# Binding a helical, largely nonpolar surface on an oxidoreductase

The site on this oxidoreductase posed a problem of mixed chemistry. Its helices exposed leucines and aromatic rings among threonines and charged groups, with loops alongside. A binder had to cover the nonpolar surface without stranding polar atoms away from water. The starting point was a helical minibinder of 93 residues.

Target: MSRNLTRRTFITAGLTTAASASGLGAAVYFADRYGLIPPDHAGILGIGETLTYATQRLLTSGHSLAREFKRSDISKIAPVNGPHPIDEKYRAFLADGFKDWRLSIEGLVARPVSFSLEELKRLPAESHILLHACEEGWSYIAEWTGVRLATVLGLVETRPESRYVVFEPFANPNQSGRVVRVLWDSIDMADAFHPQTLLAYGMNGEDLPLDHGAPVRLRLGRHLGYKNTKYLSRIVLTDRRDYYRKGRGTWYGGI

Starting binder: GIKKEFKKIYKLLKEYSKTEKLKKERDKLLKSMKKVIDNYDKNPKKSIKAMLVLMKKFFDLIEKEAEDKGDESILYQVKNINEFISIIIEDLQ

The two are predicted to dock like this:
């Protein structure tokens, strides 16, 4: 085992990135690997700019809470992009109240797990009344109930090299009997540990509605709706930026 | 270049320090950072290393506070920044 792995990785990565054998190429590789650059950054960030970004994010993140609302602010209508799935797999889960449904958490973790819905509901629950903003311009306020993602990540003991969390659905929305492309996405670890990030199984005091992603969905306080993956089945901890990008849903904009 | 970015970082850390605990320790680090930046042009390579060491010390104070509060998001970010700094310091040898 190499005690100087990061130094060797730095030099090797600079030589193995197709573009450069210079310190600049190695700096880009390390910044990307350690999540110190914006996910959508185009071009090359130097050491100074990387440290400025990372410092600024550190000092303004973690405790930068999205606005929370009162129960009286809950919207009467909560629009959806499309109806819940109607495929055989979804109907089978629905028929037994998701009793056979499982959520797996795997990848860069010490203790991969598979939770039933009942097991998730036994973990400490939280509720947050938050704005849900769709990239298409509509919004609503709803109360979301679930388990904090950080609690689950603690139970699986995420490895230090984890950079991204990928959220994979088990079913796709159905439009006119056709399978719609999988809408899944990813977040960085800072957002994953954020106190308002939930694995939500409840909405407005009831079980999560079918059209809103039953039995469990991701809820992020600081992101547009496209990142709030519905119909979860698998959560993957990874250090690969291409995995983060492959989790692109319909809408991939913004940092 | 990097001197300009160190000036930005110094300003960010100075503003952060106004409302935080351990102000005496942080002010001492900030004074040292300002001296390093003011003398940057005399020996840029040495100044870069000195500034990185001071930044790591400042972030160590943030990490300690985050540990006391159980703030996992801050802990994750500080550990990554400090690891990145350590790699750069090693590369400057």
């Amino acid at each position: 085992m190499s005690r100087n792995l990061t130094r060797r990785t730095f030099i090797t990565a600079g030589l193995t990135t197709a573009a450069s054998a210079s310190g600049l190429g190695a700096a880009v590789y390390f910044a990307d690997r350690y999540g110190l650059i914006p996910p959508d950054h185009a071009g090359i960030l130097g050491i100074g700019e990387t440290l400025t970004y990372a410092t600024q994010r550190l000092l303004t993140s973690g405790h930068s809470l999205a606005r929370e609302f009162k129960r009286s602010d809950i919207s009467k209508i909560a629009p959806v992009n499309g109806p819940h799935p109607i495929d055989e797999k979804y109907r089978a889960f629905l028929a037994d109240g998701f009793k056979d449904w499982r959520l797996s958490i795997e990848g860069l973790v010490a203790r991969p797990v598979s939770f039933s819905l009942e097991e998730l509901k036994r973990l400490p629950a939280e509720s947050h009344i938050l704005l849900h903003a769709c990239e298409e311009g509509w919004s609503y306020i709803a109360e979301w109930t679930g388990v904090r993602l950080a609690t689950v990540l603690g139970l699986v003991e995420t490895r230090p090299e984890s950079r991204y969390v990928v959220f994979e659905p088990f079913a796709n929305p159905n439009q006119s009997g056709r399978v719609v492309r999988v809408l899944w996405d990813s977040i960085d670890m800072a957002d994953a540990f954020h106190p308002q990030t939930l694995l939500a199984y409840g909405m407005n005091g009831e079980d999560l509605p079918l059209d809103h992603g039953a039995p469990v969905r991701l809820r992020l306080g600081r992101h547009l709706g496209y990142k709030n993956t519905k119909y979860l089945s698998r959560i993957v901890l990874t250090d690969r930026r291409d995995y983060y990008r492959k989790g692109r849903g319909t809408w991939y904009g913004g940092i | 270049g990097i001197k300009k970015e160190f000036k930005k970082i110094y300003k960010l850390l100075k503003e952060y320090s106004k409302t935080e605990k351990l102000k005496k320790e942080r002010d001492k680090l900030l004074k040292s950072m300002k001296k390093v930046i003011d003398n940057y042009d005399k020996n840029p390579k040495k100044s870069i290393k000195a500034m990185l060491v001071l930044m790591k010390k400042f972030f160590d104070l943030i990490e300690k506070e985050a540990e006391d509060k159980g703030d996992e998001s801050i802990l994750y970010q500080v550990k990554n920044i400090n690891e990145f700094i350590s790699i750069i310091i090693e590369d400057l040898q």

All structures and outcomes here came from computation, and no affinity was measured. Each mutant was made from, and compared with, the best design so far, called the working design. Edited residues belong to the binder, and the residues they touch belong to the target.

## Phe59→Ile/Gln77→Asp

Phe59, in the binder's third helix, lay against Thr55 and Leu58. Gln77, in the fourth, touched Leu58 and Ala190 and hydrogen-bonded to Ser61 and the Leu58 backbone. With these edits, the target was predicted to find the binder a looser partner. Both new residues only grazed the target, and the binder shifted. The shorter side chains probably lacked the reach.

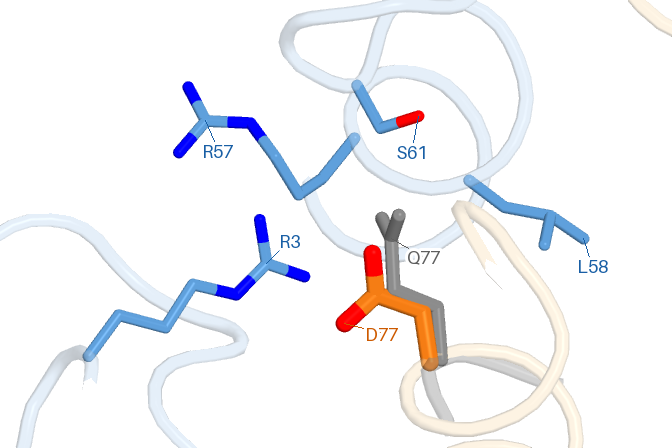
Gln77→Asp near target Arg57, Leu58 and Ser61, with the old binder overlaid on the new pose (old side chain gray, new orange, target blue). In every panel, a dashed line is a polar contact in that particular model; only those that persist from model to model count as bonds in the text.

## Met55→Phe/Glu90→Tyr/Asp91→Gly

Met55 touched Leu51, Glu90 formed a salt bridge with Arg7, and Asp91 had no stable partner. The computed verdict was binding essentially unaffected, and the edits were dropped. None of the new residues kept steady contact, suggesting that the salt bridge and the methionine contact were dispensable.

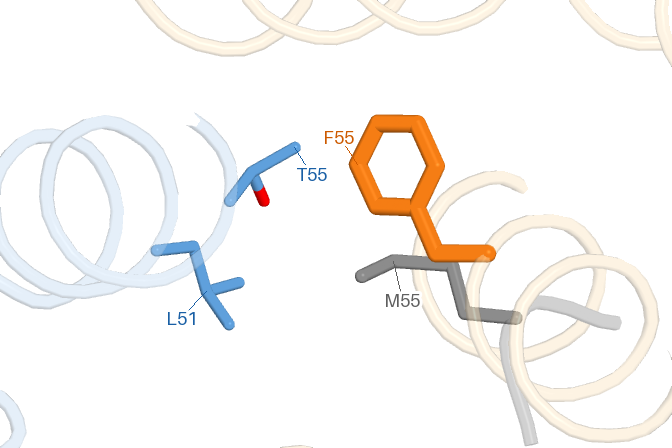
Met55→Phe near target Leu51 and Thr55.

## Leu13→Ala/Leu52→Gln/Asp71→Gly

Leu13 brushed Thr55 and Leu59, Leu52 brushed Leu51, and the loop residue Asp71 had no regular partner. All told, this mutant was predicted to bind far more weakly. No reliable binding arrangement emerged. Such light contacts hardly explained this; the leucines may have supported the binder's own fold.

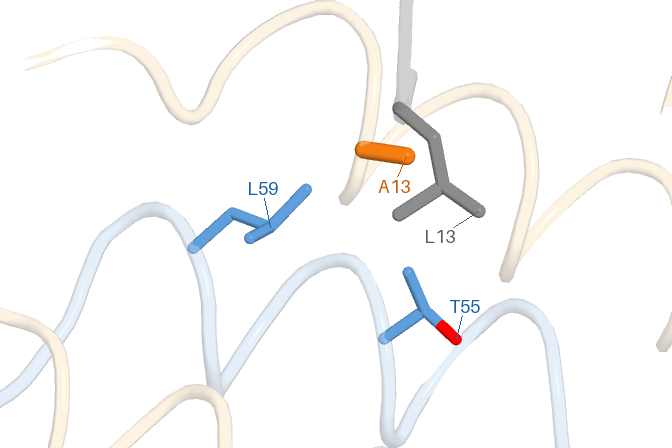
Leu13→Ala overlaid on the earlier pose, near target Thr55 and Leu59.

## Ile2→Asp/Ile74→Val/Ile87→Met

Ile2 grazed Ile47 and Gly48, Ile74 met Leu58 and Gly62, and Ile87 met Phe30 and Tyr34. With these edits in place, the modelled target was engaged better, and the mutant became the working design. Asp2 hydrogen-bonded to the Gly48 backbone, Val74 retained Leu58, and Met87 reached Ala26, Ala27 and Phe30. Either the new bond or methionine's flexible reach could have helped.

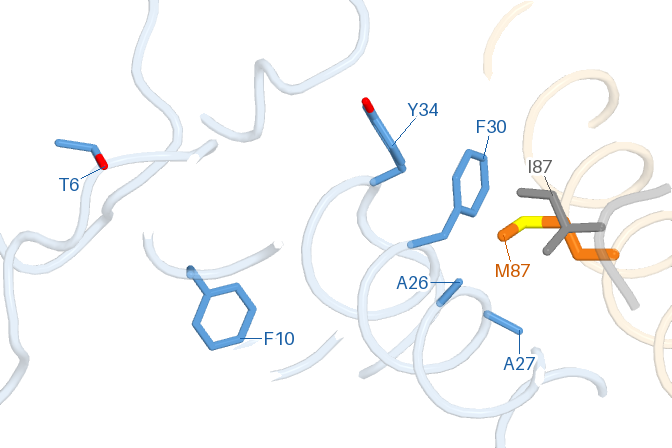
Ile87→Met near target Ala26, Ala27, Phe30 and Tyr34.

## Ile9→Tyr/Val74→Leu

Ile9, in the first helix, rested on Leu51 and Thr52, and Val74 on Leu58. Placed in the working design, the pair shifted predicted binding very unfavorably. The model could not position the binder with confidence. Both side chains had grown, so crowding was a plausible cause.

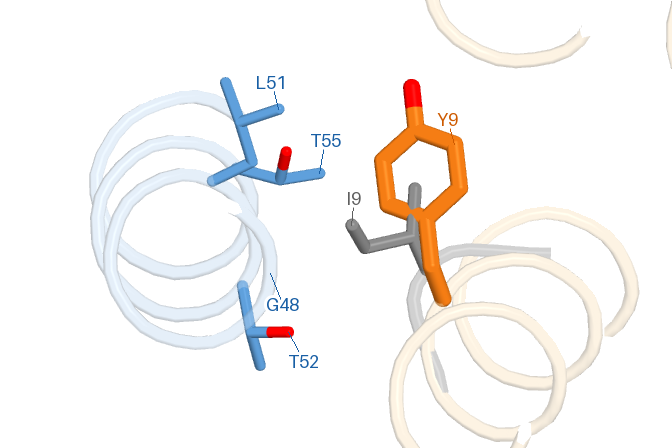
Ile9→Tyr overlaid on the earlier pose, near target Leu51 and Thr52.

## Asp2→Arg/Phe59→Glu/Asn80→Ala

Asp2 bonded to the Gly48 backbone, Phe59 covered Thr55 and Leu58, and Asn80 touched Phe30. The target was expected to find this mutant a much looser partner. No dependable complex was obtained. A carboxylate beside Leu58 would be costly to bury, although the other edits may have contributed.

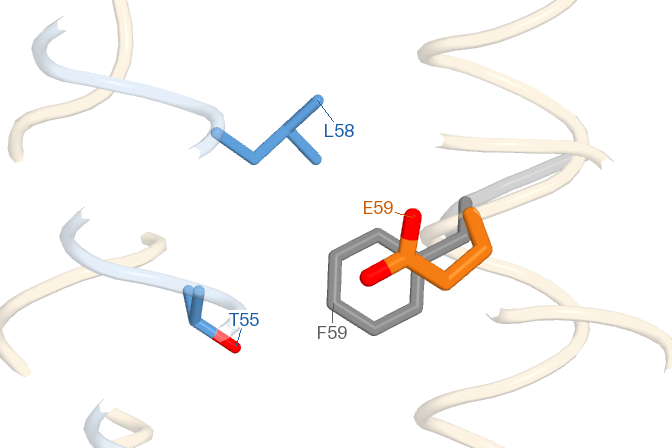
Phe59→Glu overlaid on the earlier pose, near target Thr55 and Leu58.

## Glu5→Tyr/Glu20→Met/Ser73→Tyr

Glu5 lay against Gly48 and the like-charged Glu49 and hydrogen-bonded to Thr52. Glu20 skimmed His63, while Ser73 bonded to the backbones of Ala190 and Phe193. The bottom line was far poorer predicted binding. The binder's placement became uncertain, perhaps because rings could not fit where smaller polar groups had bonded.

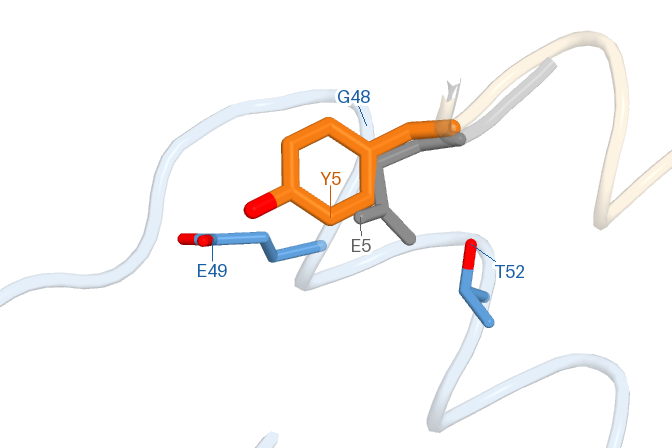
Glu5→Tyr overlaid on the earlier pose, near target Gly48, Glu49 and Thr52.

## Ile9→Ala/Ile81→Thr/Glu83→Arg

Ile9 contacted Leu51 and Thr52, Ile81 contacted Ala54 and Leu58, and Glu83 touched Phe30. Overall, the mutant bound much more weakly in the model. Arg83 kept Phe30, but Ala9 and Thr81 made only glancing contacts and the binder moved. Shrinking both isoleucines probably left the nonpolar surface underfilled.

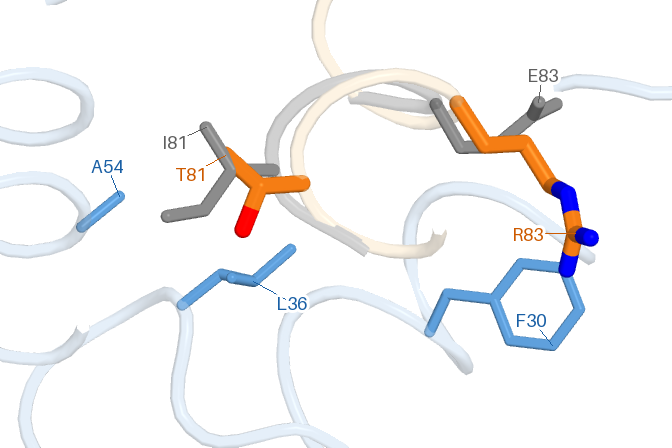
Ile81→Thr/Glu83→Arg near target Phe30, Leu36 and Ala54, with the old binder overlaid.

## Glu20→Met/Tyr76→Phe/Gln77→Met

Glu20 skimmed His63. Tyr76 bonded to the Ser162 backbone and lay on Met189 and Phe193, while Gln77 touched Leu58 and Ala190 and bonded to Ser61. With these edits, predicted engagement was far worse than the working design's. The binder shifted, Met20 and Phe76 had no lasting contacts, and Met77 met Arg57 and Leu58. The lost hydroxyl and amide had probably helped to hold the fourth helix in register.

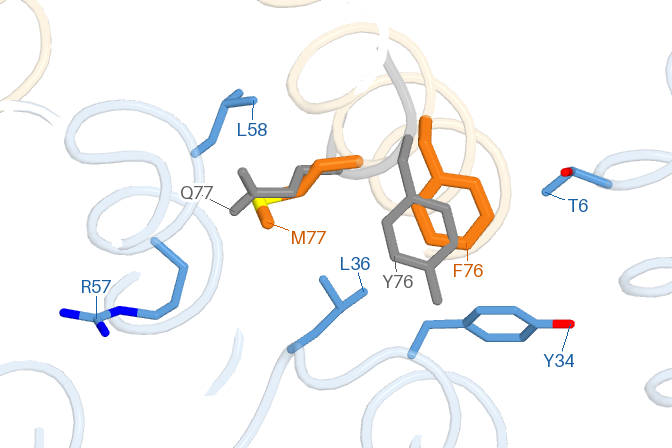
Tyr76→Phe/Gln77→Met near target Tyr34, Arg57 and Leu58, with the old binder overlaid.

## Leu12→Glu/Tyr76→Asn/Met87→Leu

Leu12 sat against Thr55 and Gln56, Tyr76 spanned Ser162, Met189 and Phe193, and Met87 covered Ala26, Ala27 and Phe30. Together, the edits moved computed binding unfavorably. In a shifted arrangement, Glu12 bonded to Gln56 and touched Leu224, Asn76 lost contact, and Leu87 kept only Phe30. The new bond apparently could not offset the losses.

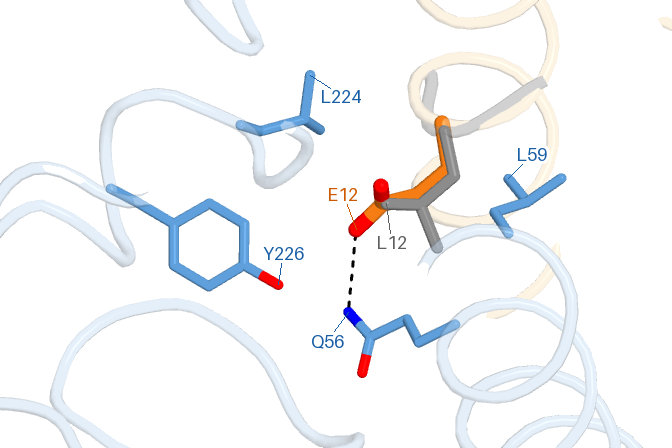
Leu12→Glu near target Gln56 and Leu224, with the old binder overlaid.

## Glu72→Met/Gln93→Asn

Glu72 lightly touched Ala150, Thr151 and Phe193, and the terminal Gln93 had no steady partner. The target was predicted to find this mutant a tighter partner, and both edits were carried forward. Met72 settled against Phe193, while Asn93 stayed free. The binder's Tyr76 traded its Ser162 bond for bonds to Thr158 and Arg159. Methionine likely suited the aromatic neighbor better than a carboxylate had.

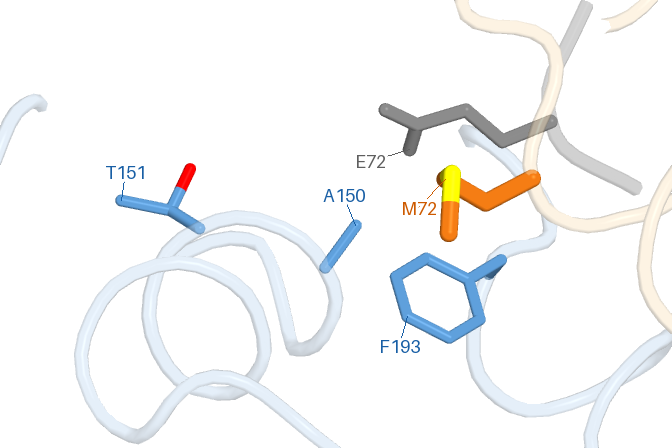
Glu72→Met near target Ala150, Thr151 and Phe193.

## Tyr76→His/Ile81→Asn/Asp91→Gln

Tyr76 now bonded to Thr158 and Arg159, Ile81 covered Ala54 and Leu58, and Asp91 met Gly23 and Leu24. The computed result was poorer binding, and the edits were discarded. His76 kept Met189 and Phe193 but lost the loop bonds, Asn81 bonded to the Ala54 backbone but left Leu58, and Gln91 touched Phe30. Histidine was probably too short, and asparagine a poor cover for leucine.

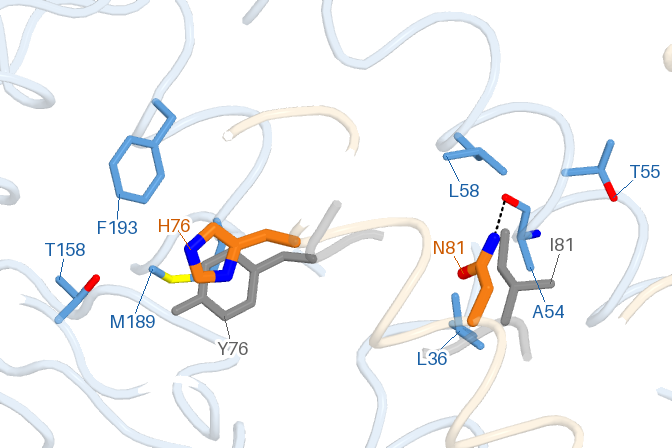
Tyr76→His/Ile81→Asn near target Ala54, Leu58, Thr158, Met189 and Phe193.

## Tyr76→Phe/Phe84→Leu

Tyr76 linked the Thr158 loop to Met189 and Phe193, while Phe84 nestled among Ala27, Phe30, Ala31, Leu36, Thr50 and Leu51. On balance, this mutant was predicted to bind far more weakly. Leu84 kept all those neighbors except Thr50, whereas Phe76 merely grazed Tyr34. This again pointed to the tyrosine hydroxyl, although the smaller Leu84 may also have mattered.

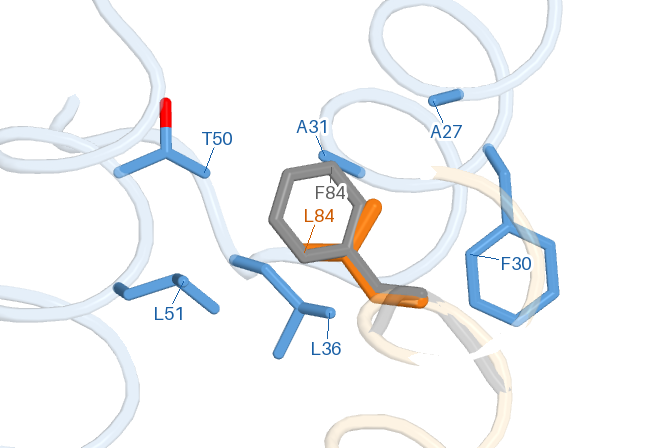
Phe84→Leu near target Phe30, Leu36, Thr50 and Leu51, with the old binder overlaid.

## Glu5→Gln/Phe58→Tyr/Asp91→Asn

Glu5 bonded to Thr52 beside Glu49, Phe58 made no stable contact, and Asp91 bonded to the Leu24 backbone. With these edits in place, predicted engagement improved, giving a new working design. Gln5 preserved the Thr52 bonds, Tyr58 remained off the interface, and Asn91 only brushed Gly23 and Ala26. Relief of repulsion from Glu49 was a plausible explanation, though no mutant tested it alone.

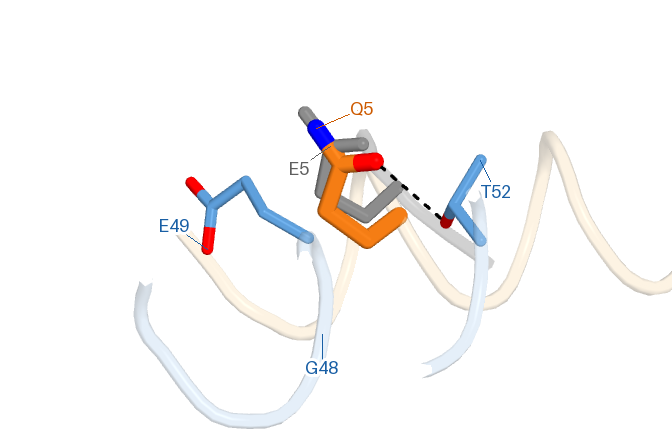
Glu5→Gln near target Gly48, Glu49 and Thr52.

## Leu12→Asn/Leu13→Met/Asp68→Glu

Leu12 rested on Thr55 and Gln56, Leu13 grazed Thr55 and Leu59, and Asp68 had no steady partner. These edits shifted modelled binding sharply for the worse. Met13 gained Thr55 and Glu68 stayed free, but Asn12 hardly reached the target. The binder moved and its Tyr76 left the loop, suggesting that Leu12 had helped to seat it.

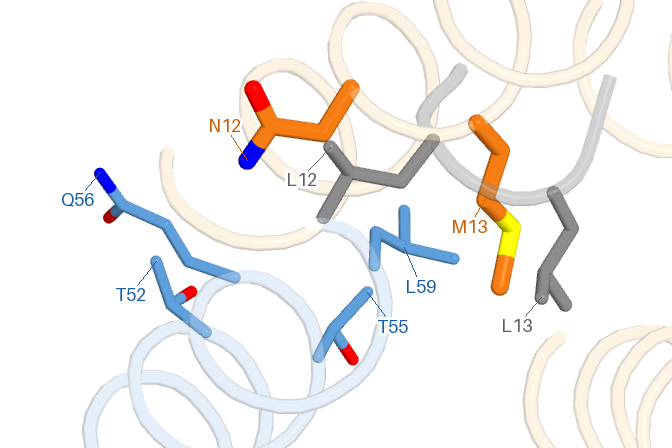
Leu12→Asn/Leu13→Met near target Thr55, Gln56 and Leu59.

## Met55→Trp/Val78→Arg/Asn91→Thr

Met55 touched Leu51, Val78 touched Leu58, and Asn91 skimmed Gly23 and Ala26. The target was expected to find this mutant a far looser partner. Yet Trp55 spread over Leu51, Ala54 and Leu58 and bonded to Thr55, Arg78 retained Leu58, and Thr91 met Ala26. The binder's Ile62 lost Leu58, so added bulk or buried charge may have disturbed the surrounding fit.

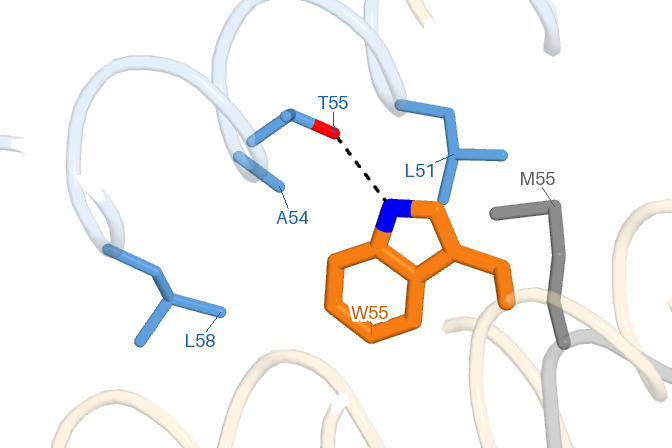
Met55→Trp near target Leu51, Ala54, Thr55 and Leu58.

## What the target wanted from a binder

The best design carried Ile2→Asp/Glu5→Gln/Phe58→Tyr/Glu72→Met/Ile74→Val/Ile87→Met/Asp91→Asn/Gln93→Asn. Its interface was confidently modelled, and its predicted binding was far better than the starting binder's.

Final binder: GDKKQFKKIYKLLKEYSKTEKLKKERDKLLKSMKKVIDNYDKNPKKSIKAMLVLMKKYFDLIEKEAEDKGDMSVLYQVKNINEFISMIIENLN

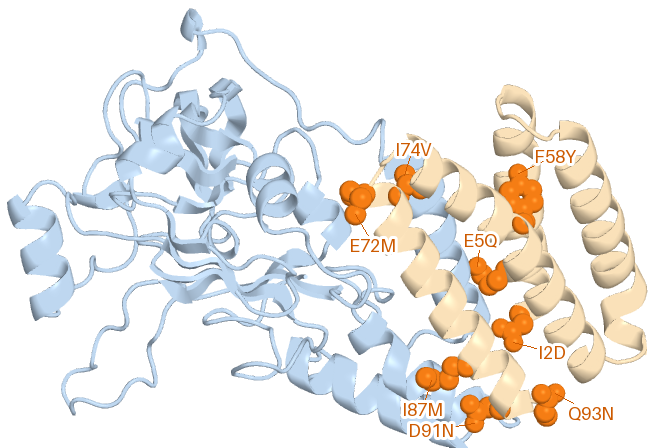
The final complex, with the target pale blue, the binder pale orange and the changed side chains as orange spheres.

The predictions favored closely fitted nonpolar side chains along the target helix from Leu51 to Leu58, supplied by the binder's Ile9, Leu12, Phe59, Val78 and Ile81. The binder's Phe84 and Met87 covered the surface around target Ala27 and Phe30, and its Met72 lay against Phe193.

Around this core, the favored designs used polar groups with suitable reach. The binder's Tyr76 bonded to the Thr158 loop, Gln77 to Ser61, Ser73 to the Ala190 backbone and Asp2 to the Gly48 backbone. Its neutral Gln5 bonded to Thr52 beside the acidic Glu49.

The predictions argued against replacing Tyr76, shrinking the core side chains or making them polar, and placing large rings at binder positions 9 or 73. Extra contacts did not guarantee improvement. Because edits always came in groups, each of these preferences remained an inference.